# Reshaping an antibody interface on a DUF4160 protein

The surface this antibody covers is a helical stretch near the target's C-terminus, together with a neighbouring loop. The helical part is rich in glutamates, with a tryptophan, a leucine and a lysine among them, while the loop offers an arginine and a threonine. The target is a DUF4160 domain-containing protein from Desulfovibrionaceae, and the binder is an antibody Fv.

Target sequence: MLVSGEKLISPTIHRINKIKISLNANDHNSPHIHVVSPDFIVLINIRTCEVFKGQARAAQLNDVLSWVKENQEWLLEEWEKRGK

Starting design: VH: QVQLTESGPGLVAPSQSLSITCTVSGFSLTKFRIHWVRQPPGKGLEWLVVIYDEGDTDYNSALKSRLSISKDNSKSQVFLKMNSLQTDDTAMYYCARGVTMGYWGQGTTLTVSS VL: DIELTQSPATLSVTPGDSVSLSCRASQSVRGDLHWYQQKSHESPRLLIKYASIRNSGIPSRFSGSGSGTDFTLSINSVETEDFGMYFCQQSKSEPRTFGGGTKLEIK

The two are predicted to dock like this:
């Protein structure tokens, strides 16, 4: 569905093994990424670098959280591009 | 290590033009925006302009007629040009990186005086 | 342009005191308000981003709060290295604007 010219397709921006990370269309939510693997789905807030939706064991998220913290400023740049 | 370094002429006469360079290291200009901010002696900070990672720009409208910004991604350099200098353009000029301006250069002083 | 008004202009305190610095916006900036420290002869240093999130490496004695138009930077138990200038900056609308600053000085 296209609303105001935005596309709802959210390509993978990064992978860590079987974990896919994507930025969705900016729809007035706080900046966040979708983190999807065969075993779990979580949303991570880009500003806080913390999971705010979904559940996964800490051991499953270590590499993702480290990557998010190291790449926070780039993720903020990418988020703002998708908002326009 | 992320590093930004400003360089410029230091002293310029009124009505002249100048160019200030921000040289960056530890990251690519294709991934992060760069801002220019100035600070007159003993005064506060004034945002001037941003150049986005993709090359788009936004200018402080109060100064837009005298400013231009450009960059050379391959040289890791961002250029600020300012025309029609006046004595009240005397300030420290900084470049800063990112959405939240988390990294700043040390600044370069511009003095506009006859 | 969104004006940011910081108060007080100067805070004179003894190390160990706790202080609060105010930043008020002329219109809502939502949460797009950031705090910087600037010591004499140094570049600004980002302390708090998005009103309340400490930047990496910033001591926990610094905290921020607020949204919309009223924002506060708090420093618990001021240390000698904390003296200097503090600026707020909004990134909601361009041109980005800074407050006039609060000078934190030793009593």
């Amino acid at each position: 569905m296209l609303v105001s010219g935005e596309k709802l397709i959210s390509p993978t921006i990064h992978r860590i093994n079987k974990i896919k990370i994507s930025l969705n269309a900016n729809d007035h939510n706080s900046p966040h990424i979708h983190v999807v693997s065969p075993d779990f789905i979580v949303l991570i807030n880009i500003r806080t670098c913390e999971v705010f939706k979904g559940q996964a064991r800490a051991a499953q998220l270590n590499d993702v959280l480290s990557w998010v913290k190291e790449n926070q400023e780039w993720l903020l740049e990418e988020w703002e591009k998708r908002g326009k | 290590q992320v590093q930004l370094t400003e360089s410029g002429p230091g002293l310029v006469a009124p009505s002249q033009s100048l160019s200030i360079t921000c040289t960056v290291s530890g990251f690519s200009l294709t991934k992060f925006r760069i801002h220019w901010v100035r600070q007159p002696p003993g005064k506060g900070l004034e945002w001037l302009v941003v150049i986005y990672d993709e090359g788009d720009t936004d200018y402080n409208s109060a100064l837009k007629s005298r400013l231009s910004i450009s960059k050379d991604n391959s040289k890791s350099q961002v250029f600020l040009k300012m025309n029609s200098l006046q004595t009240d353009d005397t300030a420290m000029y900084y470049c800063a990186r990112g959405v939240t301006m988390g990294y700043w250069g040390q600044g370069t002083t511009l003095t506009v005086s006859s | 342009d969104i004006e940011l008004t910081q108060s007080p202009a100067t805070l004179s305190v003894t190390p160990g005191d706790s202080v609060s610095l105010s930043c008020r916006a002329s219109q809502s900036v939502r949460g797009d308000l950031h705090w910087y420290q600037q010591k004499s002869h140094e570049s600004p240093r980002l302390l708090i981003k998005y009103a309340s999130i400490r930047n990496s490496g910033i001591p926990s004695r610094f905290s921020g709060s607020g949204s919309g138009t009223d924002f506060t930077l708090s420093i618990n138990s001021v240390e000698t290295e904390d003296f200097g200038m503090y600026f707020c900056q909004q990134s909601k609308s361009e041109p980005r604007t800074f407050g006039g600053g609060t000078k934190l000085e030793i009593k």

All structures and outcomes here come from computation, with no experimental measurement. Numbering is sequential along each chain. Each variant is built on and compared with the best design so far, called the template.

## Heavy-chain G to A at position 98, light-chain I to V at position 53

Heavy-chain G98, in CDR-H3, only grazes the target's E73 and E77. Light-chain I53, in CDR-L2, rests against the target's R47 and T48. What do these replacements do to the bound state?

It is predicted to be stabilised, and this variant becomes the template. A98 packs against E73, while V53 keeps only the T48 contact. The added methyl may fill a small gap, but this variant alone cannot divide the credit.

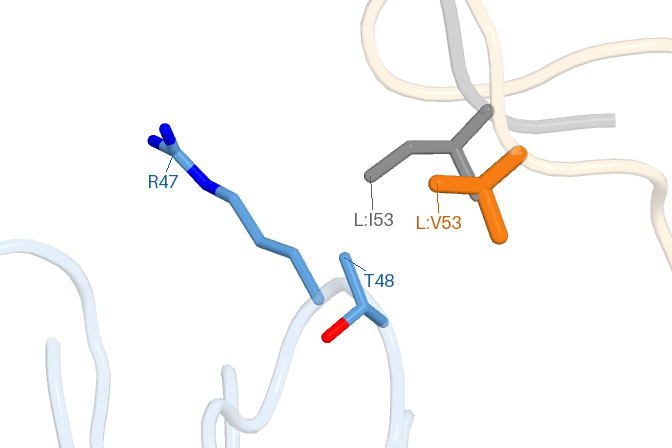
Light-chain I to V at position 53 beside target R47 and T48, with the old side chain gray, the new one orange and target residues blue. Only one of the repeated predictions is pictured each time, with dashes for its possible hydrogen bonds; the text counts only contacts that most of the models share.

## Heavy-chain V to F at position 99

V99, in CDR-H3, lies against the target's L76, E77 and E80. Does phenylalanine make a better or a worse binder?

A worse one, by prediction, so the template stays. F99 makes a backbone hydrogen bond to E77 but loses valine's packing. Heavy-chain R33 also loses its backbone hydrogen bond to E77, and heavy-chain E54 its salt bridge to target K81. The ring is probably too bulky to settle here.

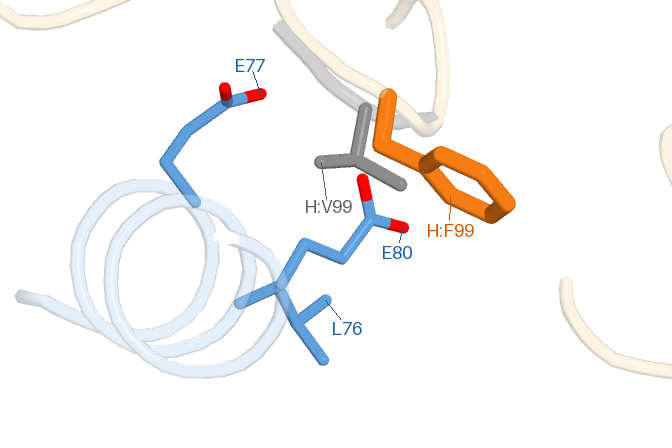
Heavy-chain V to F at position 99, with target L76, E77 and E80.

## Heavy-chain T to I at position 100

T100, also in CDR-H3, hydrogen-bonds to the target's E73. Would isoleucine help or hurt?

It hurts predicted binding badly and is dropped. I100 leans on target L76 instead, and heavy-chain D53 and E54 stop packing against target K81. Isoleucine has no hydroxyl to offer a carboxylate, and its extra bulk may shift the antibody.

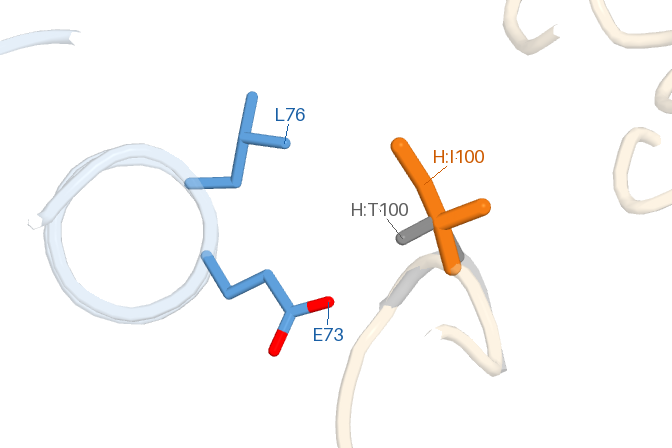
Heavy-chain T to I at position 100, with target E73 and L76.

## Light-chain V to I at position 53

V53 touches the target's T48, and this replacement restores the starting residue. Gain, loss or wash?

A large predicted loss, with no reliable bound arrangement, so V53 stays. This supports valine in the present template. The contacts do not explain so steep a drop, since the starting design accommodates isoleucine.

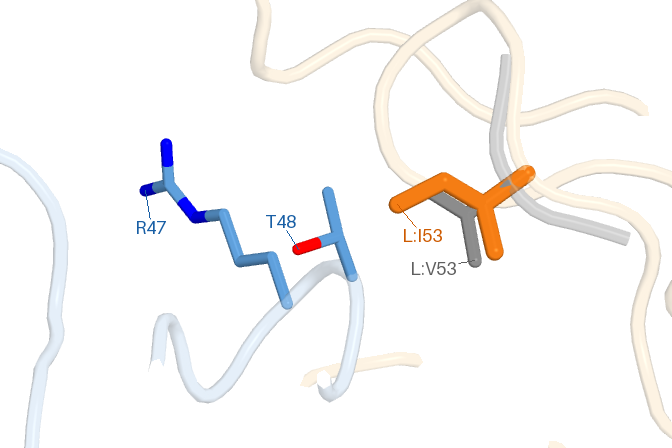
Light-chain V to I at position 53, with target R47 and T48.

## Heavy-chain K to R at position 31

K31, in CDR-H1, lies against the target's W74. Is the arginine variant expected to bind better or worse than the template?

Predicted binding improves, and R31 joins the template. It still contacts W74, while heavy-chain E54 loses a salt bridge to target K81, so the contacts alone do not account for the gain. Arginine's flat, charged end may suit the tryptophan ring better.

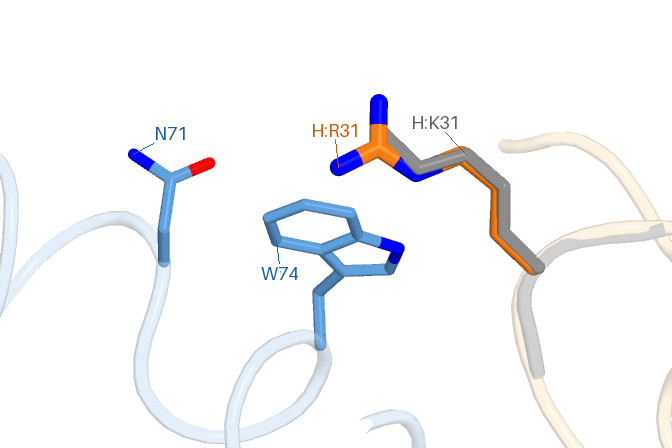
Heavy-chain K to R at position 31, with target N71 and W74.

## Heavy-chain A to N at position 98

A98 sits against the target's E73. With asparagine here, does binding go down?

Yes, the prediction falls sharply, and A98 is kept. The variant has no convincing placement on the target. A space that suits a methyl group may be too tight for a larger, polar amide.

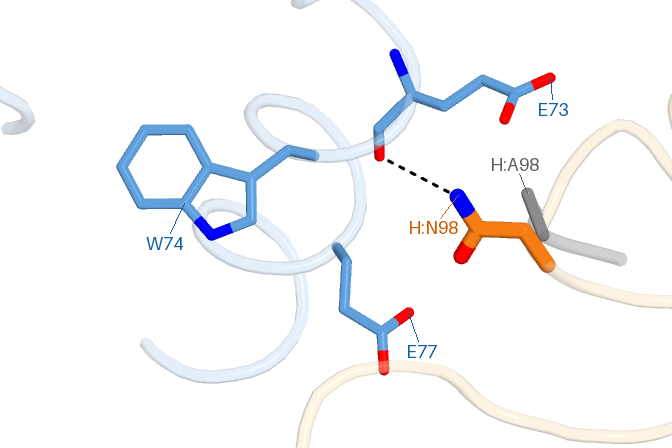
Heavy-chain A to N at position 98, with target E73, W74 and E77.

## Heavy-chain V to I at position 99, light-chain V to I at position 53

Heavy-chain V99 contacts the target's L76, E77 and E80, and light-chain V53 contacts T48. How does lengthening both affect the bound state?

It is predicted to be destabilised, so both valines remain. I99 keeps the same partners, and I53 reaches target R47 as well as T48. Heavy-chain R97 gains a salt bridge to target E73, while heavy-chain T100 stops packing there. These contacts do not explain the decline, and either replacement could contribute.

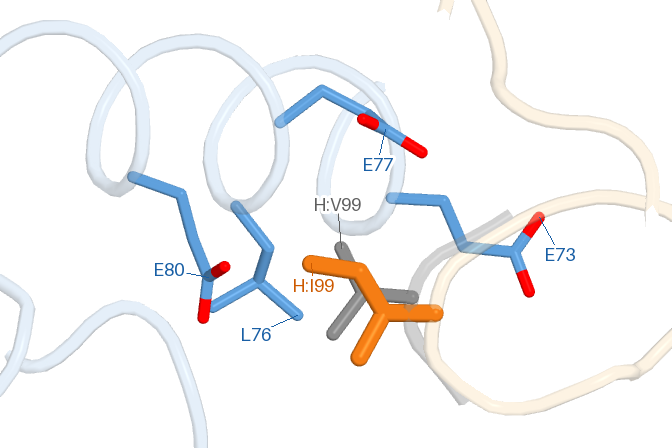
Heavy-chain V to I at position 99, with target E73, L76, E77 and E80.

## Light-chain Y to L at position 50

Y50, in CDR-L2, touches both R47 in the target's loop and L76 in its helix. Does leucine give a better or a worse binder?

A much worse one is predicted, with no dependable binding position, and Y50 stays. Leucine is hydrophobic, but it probably lacks the reach and flat face needed to span both residues.

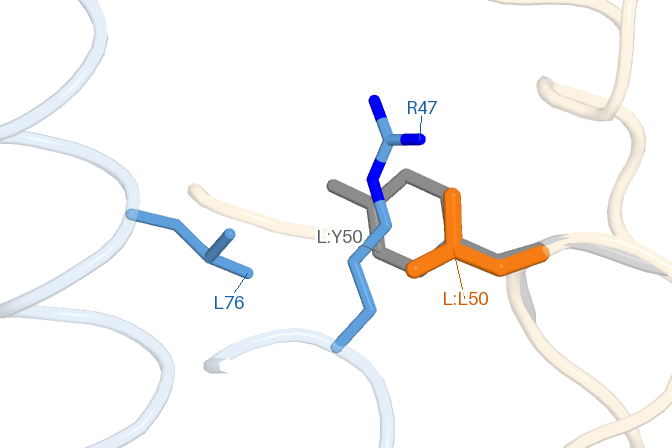
Light-chain Y to L at position 50, overlaid on the earlier design's pose, with target R47 and L76.

## Heavy-chain V to A at position 99, light-chain Y to E at position 50

Heavy-chain V99 and light-chain Y50 share the target's L76, with V99 also touching E77 and E80, and Y50 touching R47. Would this pair strengthen or weaken binding?

Modelled binding weakens greatly, no clear pose emerges, and the pair is discarded. Glutamate could in principle pair with R47, but both replacements remove nonpolar cover from L76. Their separate effects are unknown.

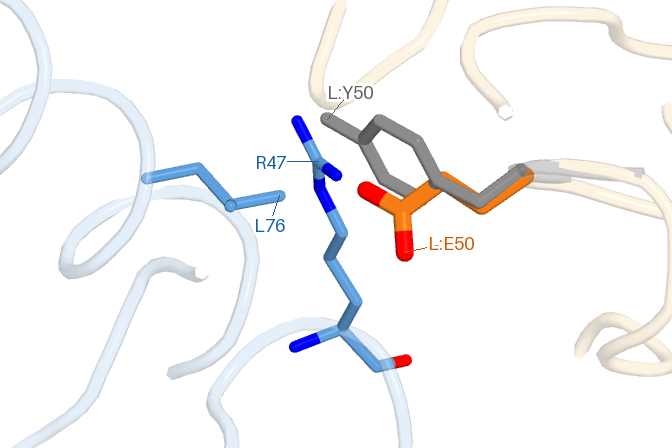
Light-chain Y to E at position 50, overlaid on the earlier design's pose, with target R47 and L76.

## Heavy-chain F to H at position 32 and V to K at position 99

F32, in CDR-H1, rests on the target's E73, W74 and E77, next to V99 on L76, E77 and E80. Is the pair a gain, a loss or a wash?

A heavy computed loss, without a trustworthy pose, so the template holds. Lysine might seem suited to these glutamates, but making two packing residues polar may cost more than any attraction repays. Neither can be blamed alone.

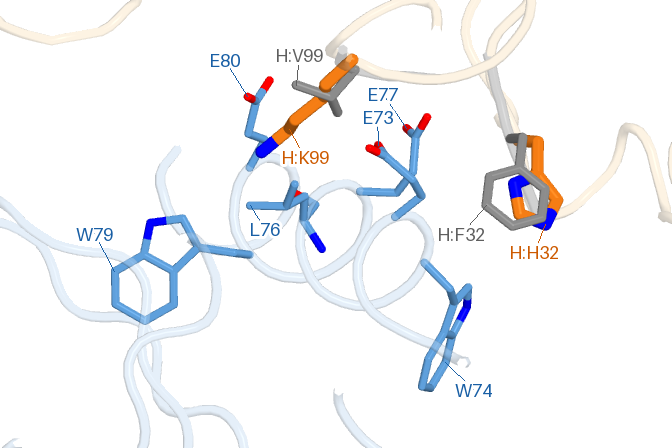
Heavy-chain F to H at position 32 and V to K at position 99, overlaid on the earlier design's pose, with target E73, W74, L76, E77, W79 and E80.

## Light-chain D to F at position 32

D32, in CDR-L1, forms a salt bridge with the target's R47. Should the phenylalanine variant bind better or worse?

Far worse, according to the prediction, and D32 is retained. The antibody's placement becomes uncertain. A ring can stack with arginine, but here it apparently cannot stand in for the charge pair.

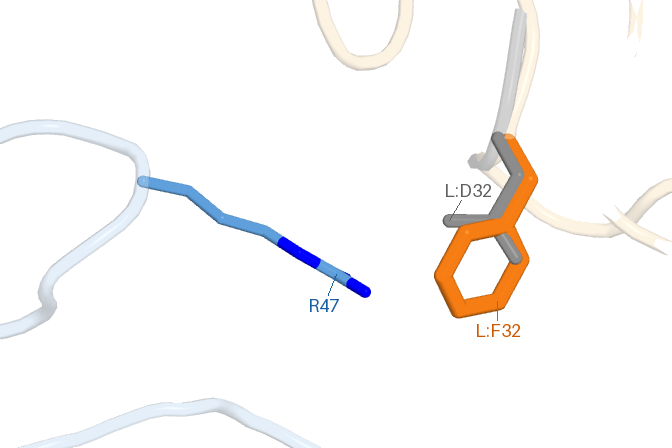
Light-chain D to F at position 32, overlaid on the earlier design's pose, with target R47.

## Heavy-chain F to H at position 32 and T to R at position 100

F32 contacts the target's E73, W74 and E77, while T100 both touches and hydrogen-bonds to E73. After these replacements, does binding drop?

Yes, steeply in the model, which finds no credible complex, and neither is kept. Arginine complements E73 in charge but may be too long for this spot. Histidine again arrives with another replacement, so its share is unresolved.

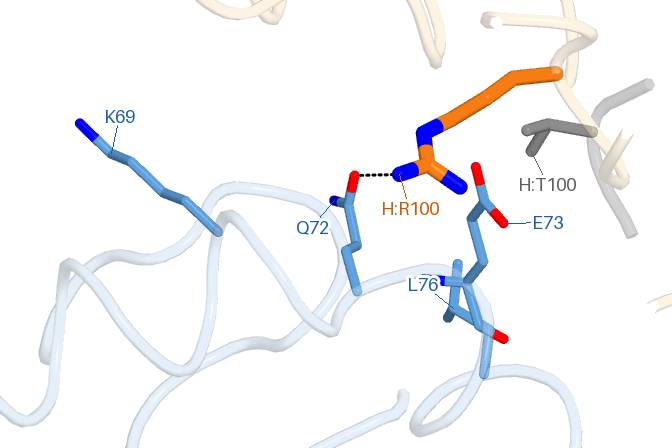
Heavy-chain T to R at position 100, with target K69, Q72, E73 and L76.

## Heavy-chain R to Y at position 31

R31 lies against the target's W74. What does tyrosine do to the bound state?

It is predicted to be strongly destabilised, with no settled pose, so R31 stays. Lysine and arginine both fit here, which suggests that a flexible, positive side chain suits this acidic neighbourhood better than a rigid, neutral ring.

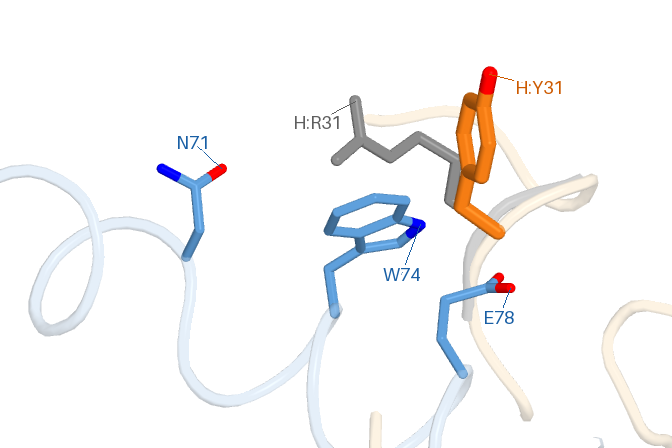
Heavy-chain R to Y at position 31, overlaid on the earlier design's pose, with target N71, W74 and E78.

## Heavy-chain D to T at position 53

D53, in CDR-H2, forms a salt bridge with the target's K81 and sits near the negative E77 and E78. Does threonine make a better or a worse binder?

A better one is predicted, and it becomes the template. T53 only brushes E77 and K81. Heavy-chain V99 gains a backbone hydrogen bond to target E73 and loses contact with E80. Relief from like-charge repulsion probably outweighs the lost salt bridge.

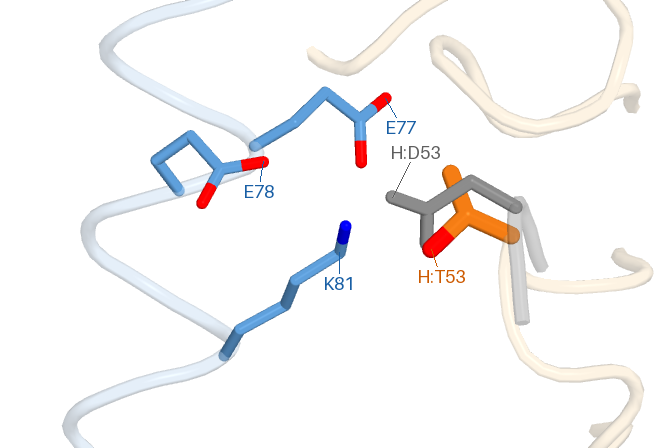
Heavy-chain D to T at position 53, with target E77, E78 and K81.

## Heavy-chain V to H at position 99, light-chain Y to R at position 50

Heavy-chain V99 now touches the target's L76 and E77, with its backbone bonded to E73. Light-chain Y50 spans R47 and L76. Would these replacements help or hurt?

They are predicted to hurt severely, leaving no reliable pose, and the template is unchanged. Both bring polar groups to L76, and R50 would face the positive R47. Either could be responsible.

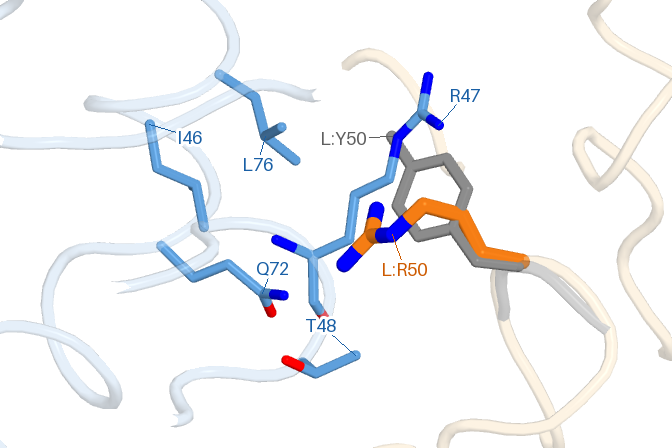
Light-chain Y to R at position 50, overlaid on the earlier design's pose, with target I46, R47, T48, Q72 and L76.

## Heavy-chain F to L at position 32, light-chain Y to F at position 50

Heavy-chain F32 contacts the target's E73 and W74, and light-chain Y50 contacts R47 and L76. Gain, loss or wash?

A predicted gain, and both replacements are adopted. L32 and F50 keep their predecessors' partners. At target E73, heavy-chain R97 gains a salt bridge and heavy-chain Y103 gains packing, while the backbone hydrogen bonds from heavy-chain V99 and T100 disappear. V99 also leaves E77. Keeping both sites nonpolar may preserve the fit while CDR-H3 resettles, though neither replacement can take the credit alone.

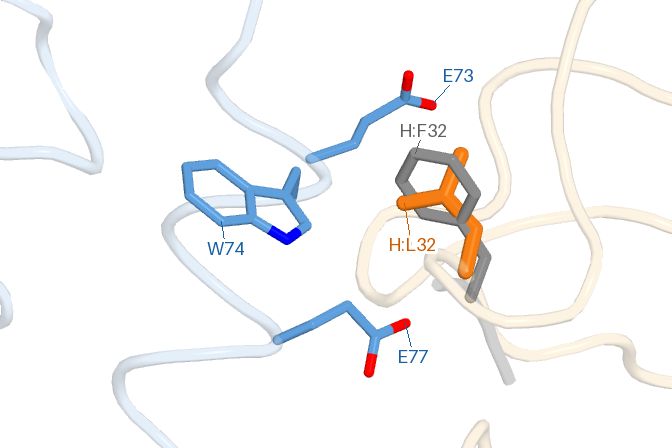
Heavy-chain F to L at position 32, with target E73, W74 and E77.

## What this target wants from a binder

That last variant is the best overall, with a confidently modelled interface and far better predicted binding than the start. It carries heavy-chain R31, L32, T53 and A98, and light-chain F50 and V53.

Final design: VH: QVQLTESGPGLVAPSQSLSITCTVSGFSLTRLRIHWVRQPPGKGLEWLVVIYTEGDTDYNSALKSRLSISKDNSKSQVFLKMNSLQTDDTAMYYCARAVTMGYWGQGTTLTVSS VL: DIELTQSPATLSVTPGDSVSLSCRASQSVRGDLHWYQQKSHESPRLLIKFASVRNSGIPSRFSGSGSGTDFTLSINSVETEDFGMYFCQQSKSEPRTFGGGTKLEIK

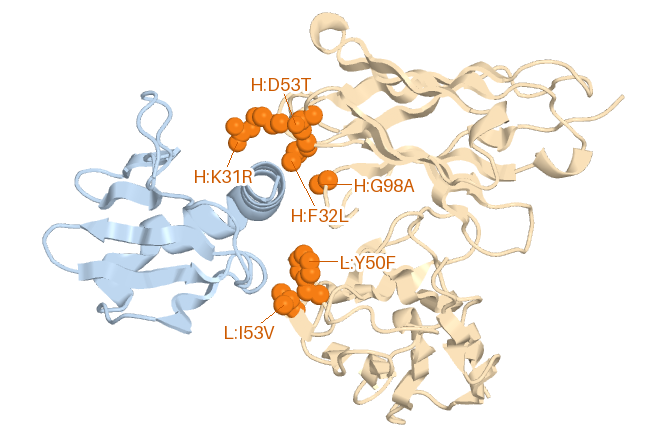
The whole final complex, with the target pale blue, the binder pale orange and side chains that differ from the start as orange spheres.

The predictions favor well-placed opposite charges. Heavy-chain R33 pairs with target E77 and E80, heavy-chain R97 with E73, heavy-chain E54 with K81, and light-chain D32 with R47. Light-chain K49 adds a hydrogen bond to target Q72, although K49, R33, R97 and E54 are never varied. At heavy-chain position 53, near the target's glutamates, neutral threonine is preferred to aspartate and ends up hydrogen-bonded to K81.

They also favor closely fitted packing. Target W74 suits arginine at heavy-chain position 31 and a nonpolar residue at 32. Target L76 suits valine at heavy-chain position 99 and an aromatic ring at light-chain position 50, which also covers R47. Small side chains do best at heavy-chain positions 98 and 100 (alanine and threonine) and at light-chain position 53 (valine).

What the predictions discourage is extra bulk at heavy-chain positions 98 to 100, tyrosine in place of heavy-chain R31, and removal of the light-chain D32 charge or the ring at light-chain position 50. Charged or polar replacements around target L76 also fare poorly, though they appear only in paired changes.